# Designing a minibinder against a Lachnospiraceae penicillinase repressor

Target sequence: MKELHELTKSELEIMKILWQADHDLLLSEILPLIEQKFNKSWKRQTVSTFLSHLIEKGVATSYRKGRYFYYRAIVTEDSYKLNEINNTVNFWCNGSVKNLISALCDQEKLSISQTEKIERILDELDN

Starting binder: PPRPLTEADKYELLVALADPILAARDIIRAFMRRLAEAGKPEASEAEQAELDRQLHGPRQQIIKIILDMADRQ

Here is the predicted structure of the unmutated complex.
Amino acid sequence: MKELHELTKSELEIMKILWQADHDLLLSEILPLIEQKFNKSWKRQTVSTFLSHLIEKGVATSYRKGRYFYYRAIVTEDSYKLNEINNTVNFWCNGSVKNLISALCDQEKLSISQTEKIERILDELDN
Amino acid sequence: PPRPLTEADKYELLVALADPILAARDIIRAFMRRLAEAGKPEASEAEQAELDRQLHGPRQQIIKIILDMADRQ
């Protein structure tokens, strides 16, 4: 099963535009949405280059219809986020979500009851 | 004893945890990058305390999400 590549901040911003769209977008539609949502005035060629990288990374696709290229996401936002968690867990914690969360939250003070509840849920996630 | 999590419960839980986990990851990455750029082999006590302050929000979100799931069982 192909593992998704991590996106840069700029690439993720473009993906958020694609995920929120209700139709496949022209590049000319993407440009003003980026400016509106992220306050960035990227030139057309810059966005085209980022889209090319997103296609290469397997998270977006394009097609030509008439004179225009249309772009859309081919993975859902939730699927991307879950893949990123899986990569983090595998890289840092040998595949154990429990180990990751235990390491992240070790400094927090919890009651015995809270600790027992958390450990029960985390054990089930890893199994 | 509480009921086991269904696969739908596990999916929902992981999706809910994604944002605070990834926020914590980004905070730690930025912290480690700053140490490396400064040529420091270890964080000072003050730098560690600042990291812990930055991680408090994501940590609390993670804890709440898990406890909310536990309470639904």

All structures and binding effects described here are computed predictions, not measurements.

## Round 1

What happens on swapping the binder's leucine 14 to methionine and arginine 59 to proline? Leu14 touches the target's Leu125, while Arg59 hydrogen-bonds to the target's Leu104 backbone and meets Cys105, Gln107 and Glu108.

Result: Predicted affinity increases, making this the current lead. Met14 adds the target's Ile85 and Val97, and Pro59 keeps Leu104 and Cys105. Nonpolar packing may outweigh the lost hydrogen bonding, though either swap could be responsible.

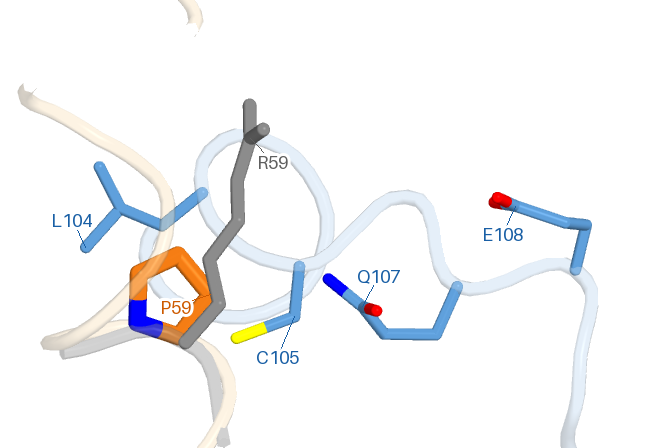
Arginine 59 to proline by the target's Leu104 and Cys105, with the old side chain gray, the new orange and target residues blue. These views use one predicted model apiece and draw its polar contacts as dashes; a bond that most other predictions lack is treated as absent in the text.

## Round 2

Does it matter if we swap glutamate 47 to aspartate and aspartate 52 to asparagine? Neither second-helix residue steadily touches the target.

Result: Computed binding goes up, and both swaps stay. The new residues also lack steady contacts. The binder's Pro59 and Ile63 pick up the target's Glu108, but nothing directly explains the gain.

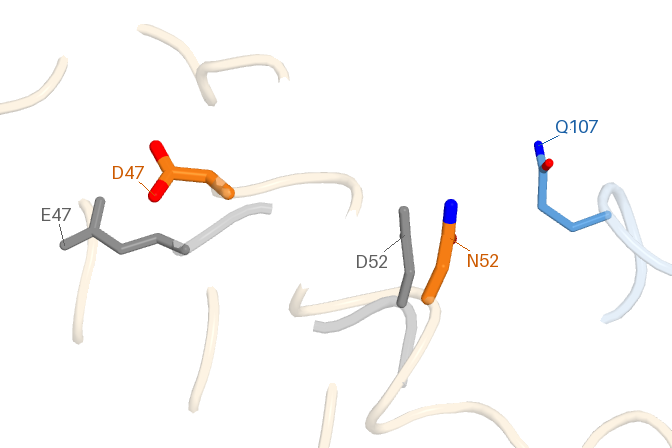
Aspartate 52 to asparagine and glutamate 47 to aspartate, with the target's Gln107.

## Round 3

What about leucine 5 to valine and isoleucine 66 to phenylalanine? Loop residue Leu5 touches the target's Ile121 and Glu124, and Ile66 rests against its Ile101, Ile118 and Ile121.

Result: The pair underperforms the current lead in silico. Val5 loses the target's Ile121. Phe66 adds the target's Leu122 and Leu125, but the binder's Asp71 loses its salt bridge, suggesting that the ring displaces its neighbors.

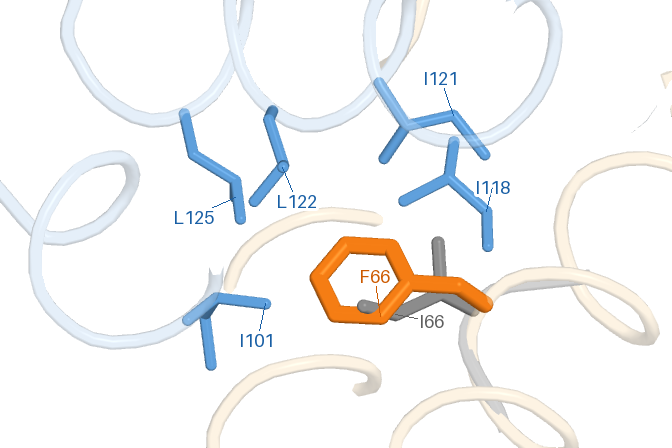
Isoleucine 66 to phenylalanine among the target's Ile101, Ile118, Ile121, Leu122 and Leu125.

## Round 4

How do proline 2 to alanine and leucine 22 to valine fare? Pro2 meets the target's Arg120, while Leu22, in the first helix, covers the target's Lys81, Glu84 and Ile85.

Result: Predicted affinity decreases sharply. Ala2 only grazes Arg120, and Val22 hardly reaches Glu84. The smaller side chains probably leave gaps in the packing.

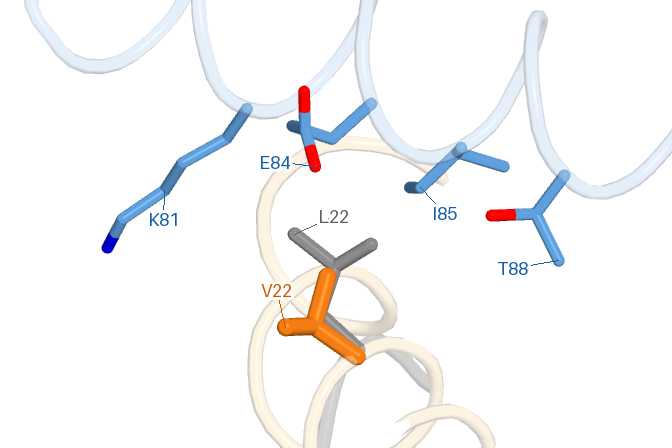
Leucine 22 to valine beside the target's Lys81, Glu84 and Ile85.

## Round 5

What follows from swapping tyrosine 11 to phenylalanine and arginine 25 to serine? Tyr11 touches the target's Leu82. Arg25 forms a salt bridge with the target's Glu84 and lies against its Thr88 and Trp92.

Result: Computed binding goes down. Phe11 keeps Leu82, while Ser25 offers just a hydrogen bond to Trp92. Losing arginine's charge and reach seems the likelier cause.

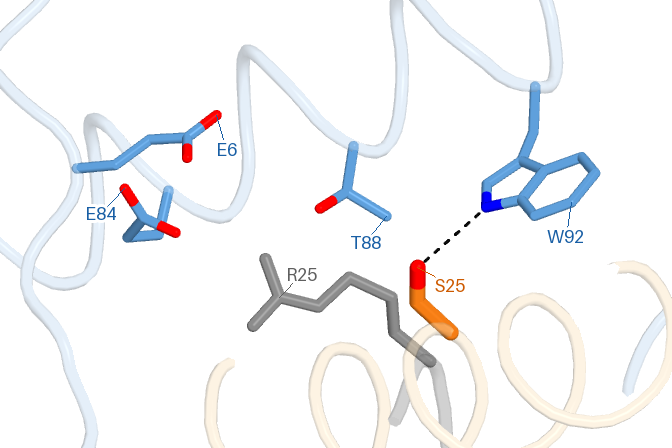
Arginine 25 to serine near the target's Glu84, Thr88 and Trp92.

## Round 6

What if we swap leucine 22 to histidine and alanine 70 to tryptophan? Leu22 covers the target's Lys81, Glu84 and Ile85, and Ala70 touches its Lys117 and Ile121.

Result: The combination is predicted to be very damaging. His22 loses Ile85, and although Trp70 adds the target's Arg120, the binder's Arg25 and Arg29 leave the target's Trp92. Histidine may be too polar, or tryptophan's bulk may shift the binder.

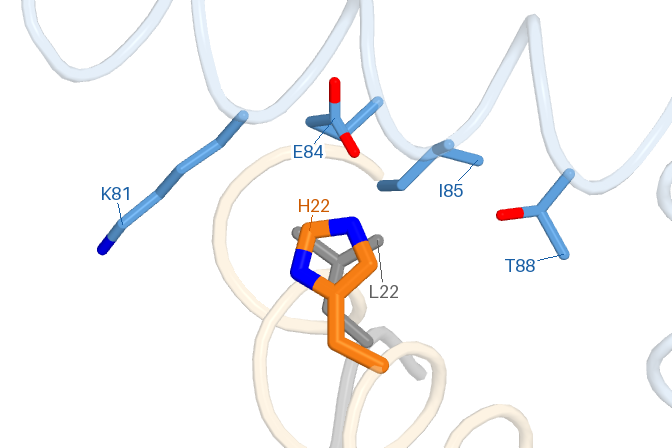
Leucine 22 to histidine by the target's Lys81, Glu84 and Ile85.

## Round 7

Where do isoleucine 21 to leucine and glutamine 73 to leucine take the design? Ile21 contacts the target's Ile85 and Ile101, and the terminal Gln73 hydrogen-bonds to its Arg120.

Result: This design outperforms the current lead in silico and replaces it. Leu21 keeps Ile85 and trades Ile101 for the target's Leu100, while Leu73 settles on the target's Ile121. Either leucine may improve the hydrophobic fit.

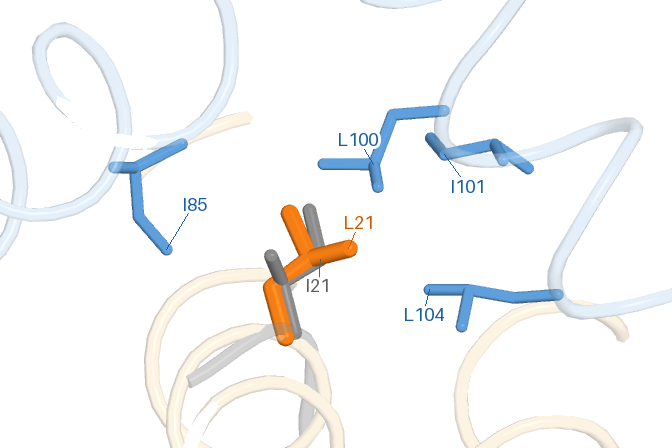
Isoleucine 21 to leucine among the target's Ile85, Leu100 and Ile101.

## Round 8

What comes of leucine 13 to valine and proline 59 to phenylalanine? Leu13 rests on the target's Leu125, and Pro59 on its Leu104, Cys105 and Glu108.

Result: By the model, the variant is far less likely to bind. It cannot be placed reliably, so contacts offer no explanation, though crowding by the large ring is conceivable.

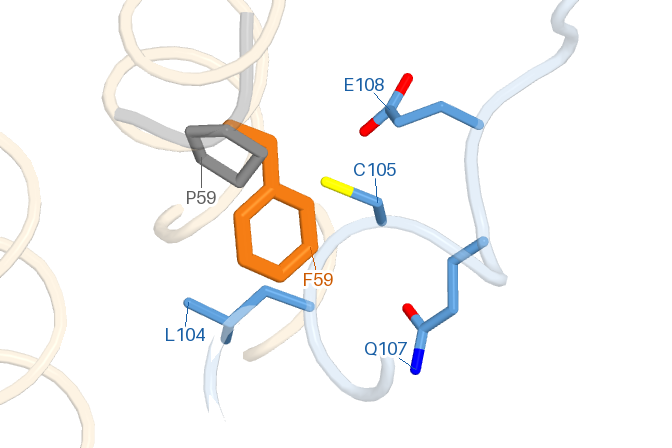
Proline 59 to phenylalanine with the target's Leu104, Cys105 and Glu108.

## Round 9

How does the design respond to leucine 5 to valine and leucine 21 to valine? Leu5 touches the target's Glu124 and makes a backbone hydrogen bond to it, while Leu21 meets the target's Ile85 and Leu100.

Result: Predicted affinity decreases. Val5 loses the hydrogen bond, and Val21 exchanges Leu100 for the target's Leu104. Valine, shorter and less suited to helices, may fill position 21 less well.

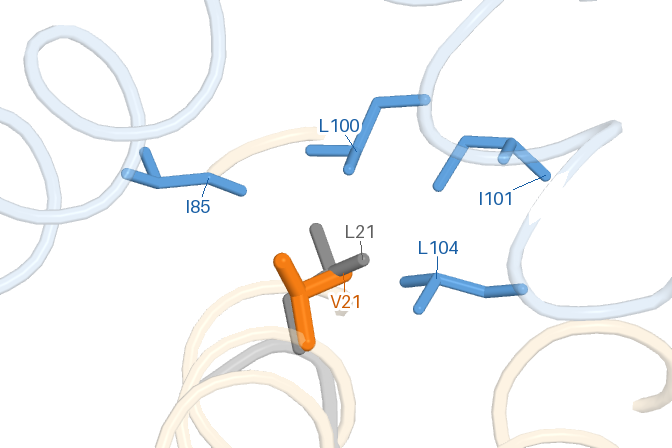
Leucine 21 to valine among the target's Ile85, Leu100 and Leu104.

## Round 10

What is the effect of aspartate 19 to glutamate and leucine 67 to aspartate? Asp19 pairs with the target's positively charged Lys81, and Leu67 lies against its Gln114, Lys117 and Ile118.

Result: The swaps are predicted to be damaging. Glu19 loses the salt bridge despite keeping its charge, and Asp67 merely brushes Gln114 and Ile118. Length probably matters at 19, and nonpolar surface at 67.

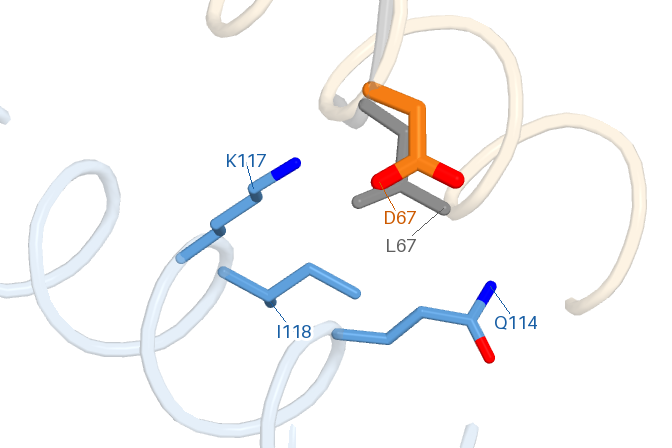
Leucine 67 to aspartate beside the target's Gln114, Lys117 and Ile118.

## Round 11

What do leucine 21 to phenylalanine and glutamine 60 to isoleucine do? Leu21 contacts the target's Ile85 and Leu100, while Gln60 skims its Glu108.

Result: Computed binding goes down steeply. Ile60 remains peripheral, and Phe21 adds the target's Val97 and Ile101. Touching more need not mean fitting better, and the ring may be too large here.

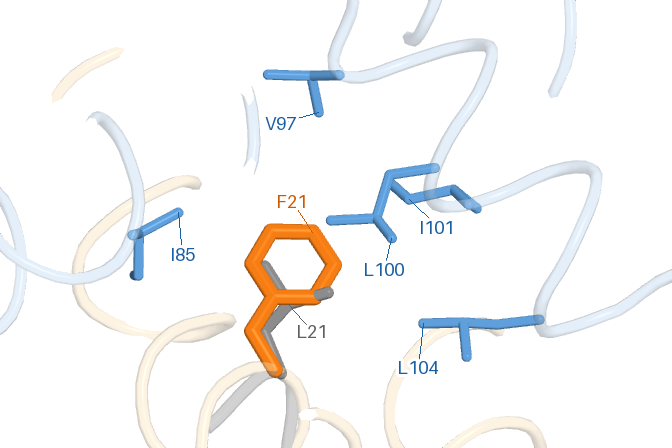
Leucine 21 to phenylalanine among the target's Ile85, Val97, Leu100 and Ile101.

## Round 12

How about methionine 14 to arginine and aspartate 71 to serine? Met14 touches the target's Val97 and Leu125, and Asp71 forms a salt bridge with its Lys117.

Result: The variant greatly underperforms in silico. Arg14 hydrogen-bonds to the Leu125 backbone but loses Val97, and Ser71 makes no lasting contact. A charge in a hydrophobic patch and a missing salt bridge could both contribute.

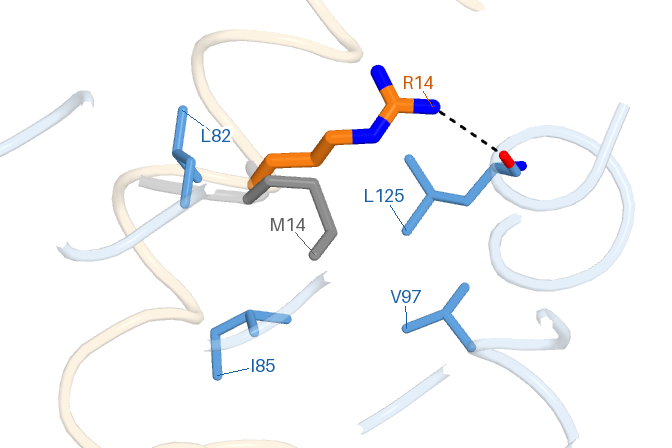
Methionine 14 to arginine near the target's Val97 and Leu125.

## Round 13

What changes with leucine 21 to aspartate and arginine 25 to glutamine? Leu21 sits against the target's Ile85 and Leu100, and Arg25 engages its Glu84, Thr88 and Trp92.

Result: Predicted affinity decreases greatly, and the model finds no dependable binding arrangement. Burying aspartate would probably be costly, and neutral glutamine cannot form the salt bridge to Glu84.

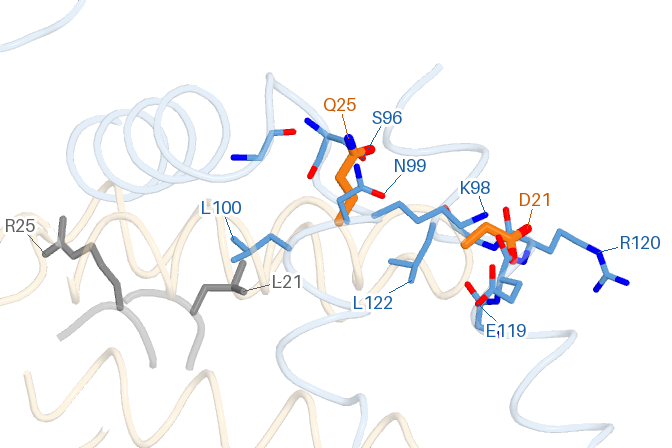
Leucine 21 to aspartate and arginine 25 to glutamine, overlaid on the earlier design's pose, with target residues including Leu100 and Ile121.

## Round 14

Do leucine 5 to methionine and alanine 36 to glutamate make a difference? Leu5 holds the target's Glu124, while Ala36 has no steady target partner.

Result: The pair is predicted to be tolerated, and the current lead stays. Met5 adds the target's Ile121 and Leu125, perhaps offset by the binder's Pro59 and Ile63 losing the target's Glu108.

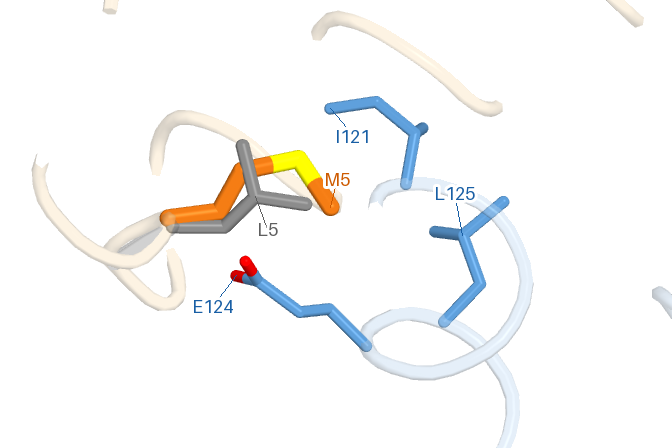
Leucine 5 to methionine by the target's Ile121, Glu124 and Leu125.

## Round 15

What happens with isoleucine 28 to serine and isoleucine 66 to threonine? Ile28 leans on the target's Trp92, and Ile66 on its Ile101, Ile118 and Ile121.

Result: Binding becomes much less likely, by the model. Thr66 loses Ile101, and the binder's Ser28, Arg25 and Arg29 all lose their packing against Trp92. Small polar side chains seem poorly matched to these hydrophobic surfaces.

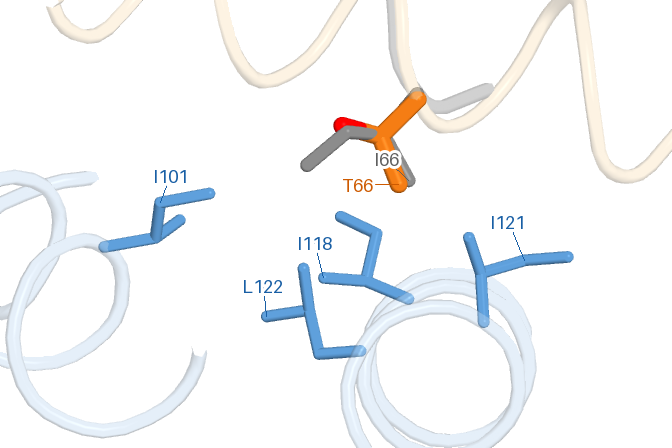
Isoleucine 66 to threonine among the target's Ile101, Ile118 and Ile121.

## Round 16

How does leucine 5 to methionine fare alongside proline 41 to glycine? Leu5 contacts the target's Glu124, and loop residue Pro41 makes no lasting target contact.

Result: Computed binding is about unchanged, so neither swap is kept. Met5 again adds the target's Ile121 and Leu125, while Gly41 stays uninvolved. The extra packing appears to be worth little.

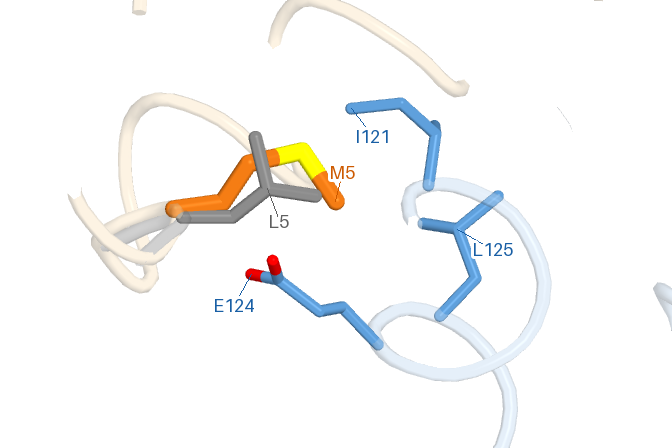
Leucine 5 to methionine with the target's Ile121, Glu124 and Leu125.

## Round 17

What about arginine 25 to proline and alanine 70 to valine? Arg25 engages the target's Glu84, Thr88 and Trp92, and Ala70 touches its Lys117.

Result: The swaps are predicted to be severely damaging, and no reliable placement emerges. Proline may distort the first helix as well as removing the salt bridge, though valine could share the blame.

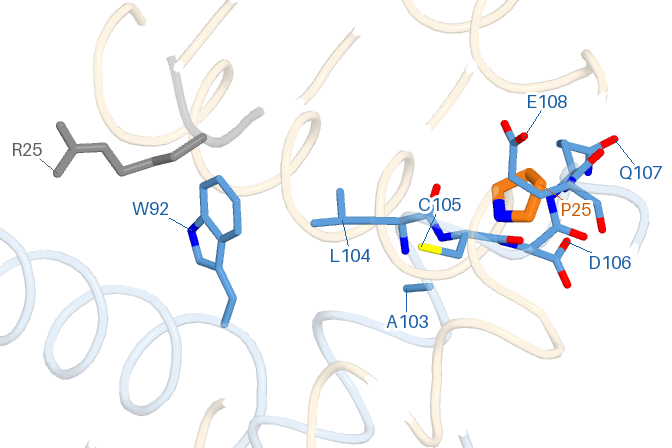
Arginine 25 to proline, overlaid on the earlier design's pose, with target residues including Trp92 and Leu104.

## What does this target want from a binder?

The best design carries the swaps from rounds 1, 2 and 7 and far outperforms the start in silico.

Final binder: PPRPLTEADKYELMVALADPLLAARDIIRAFMRRLAEAGKPEASEADQAELNRQLHGPPQQIIKIILDMADRL

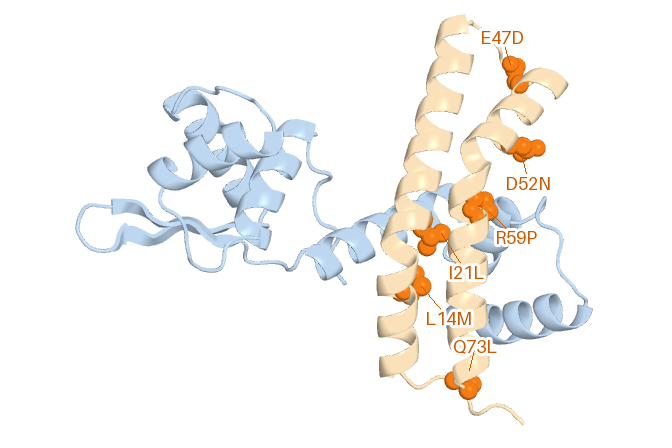
The final complex, with the target pale blue, the binder pale orange and side chains that differ from the start as orange spheres.

Because swaps come in pairs, preferences at single positions are inferred. The predictions favor medium-sized nonpolar side chains on both binder helices. On the first, Met14, Leu21, Leu22 and Ile28 cover the target's Ile85, Trp92, Val97, Leu100 and Leu125. On the second, Ile66 and Leu67 cover the target's Ile101, Ile118 and Ile121, flanked by the binder's compact Pro59 and Ala70 and its terminal Leu73.

Around this core, the predictions favor salt bridges from the binder's Asp19, Arg25 and Asp71 to the target's Lys81, Glu84 and Lys117, respectively. They tolerate methionine at binder position 5, but disfavor aromatic rings at 21, 59, 66 and 70, valine in place of interface leucines, polar or charged residues in the hydrophobic core, and proline within the first helix.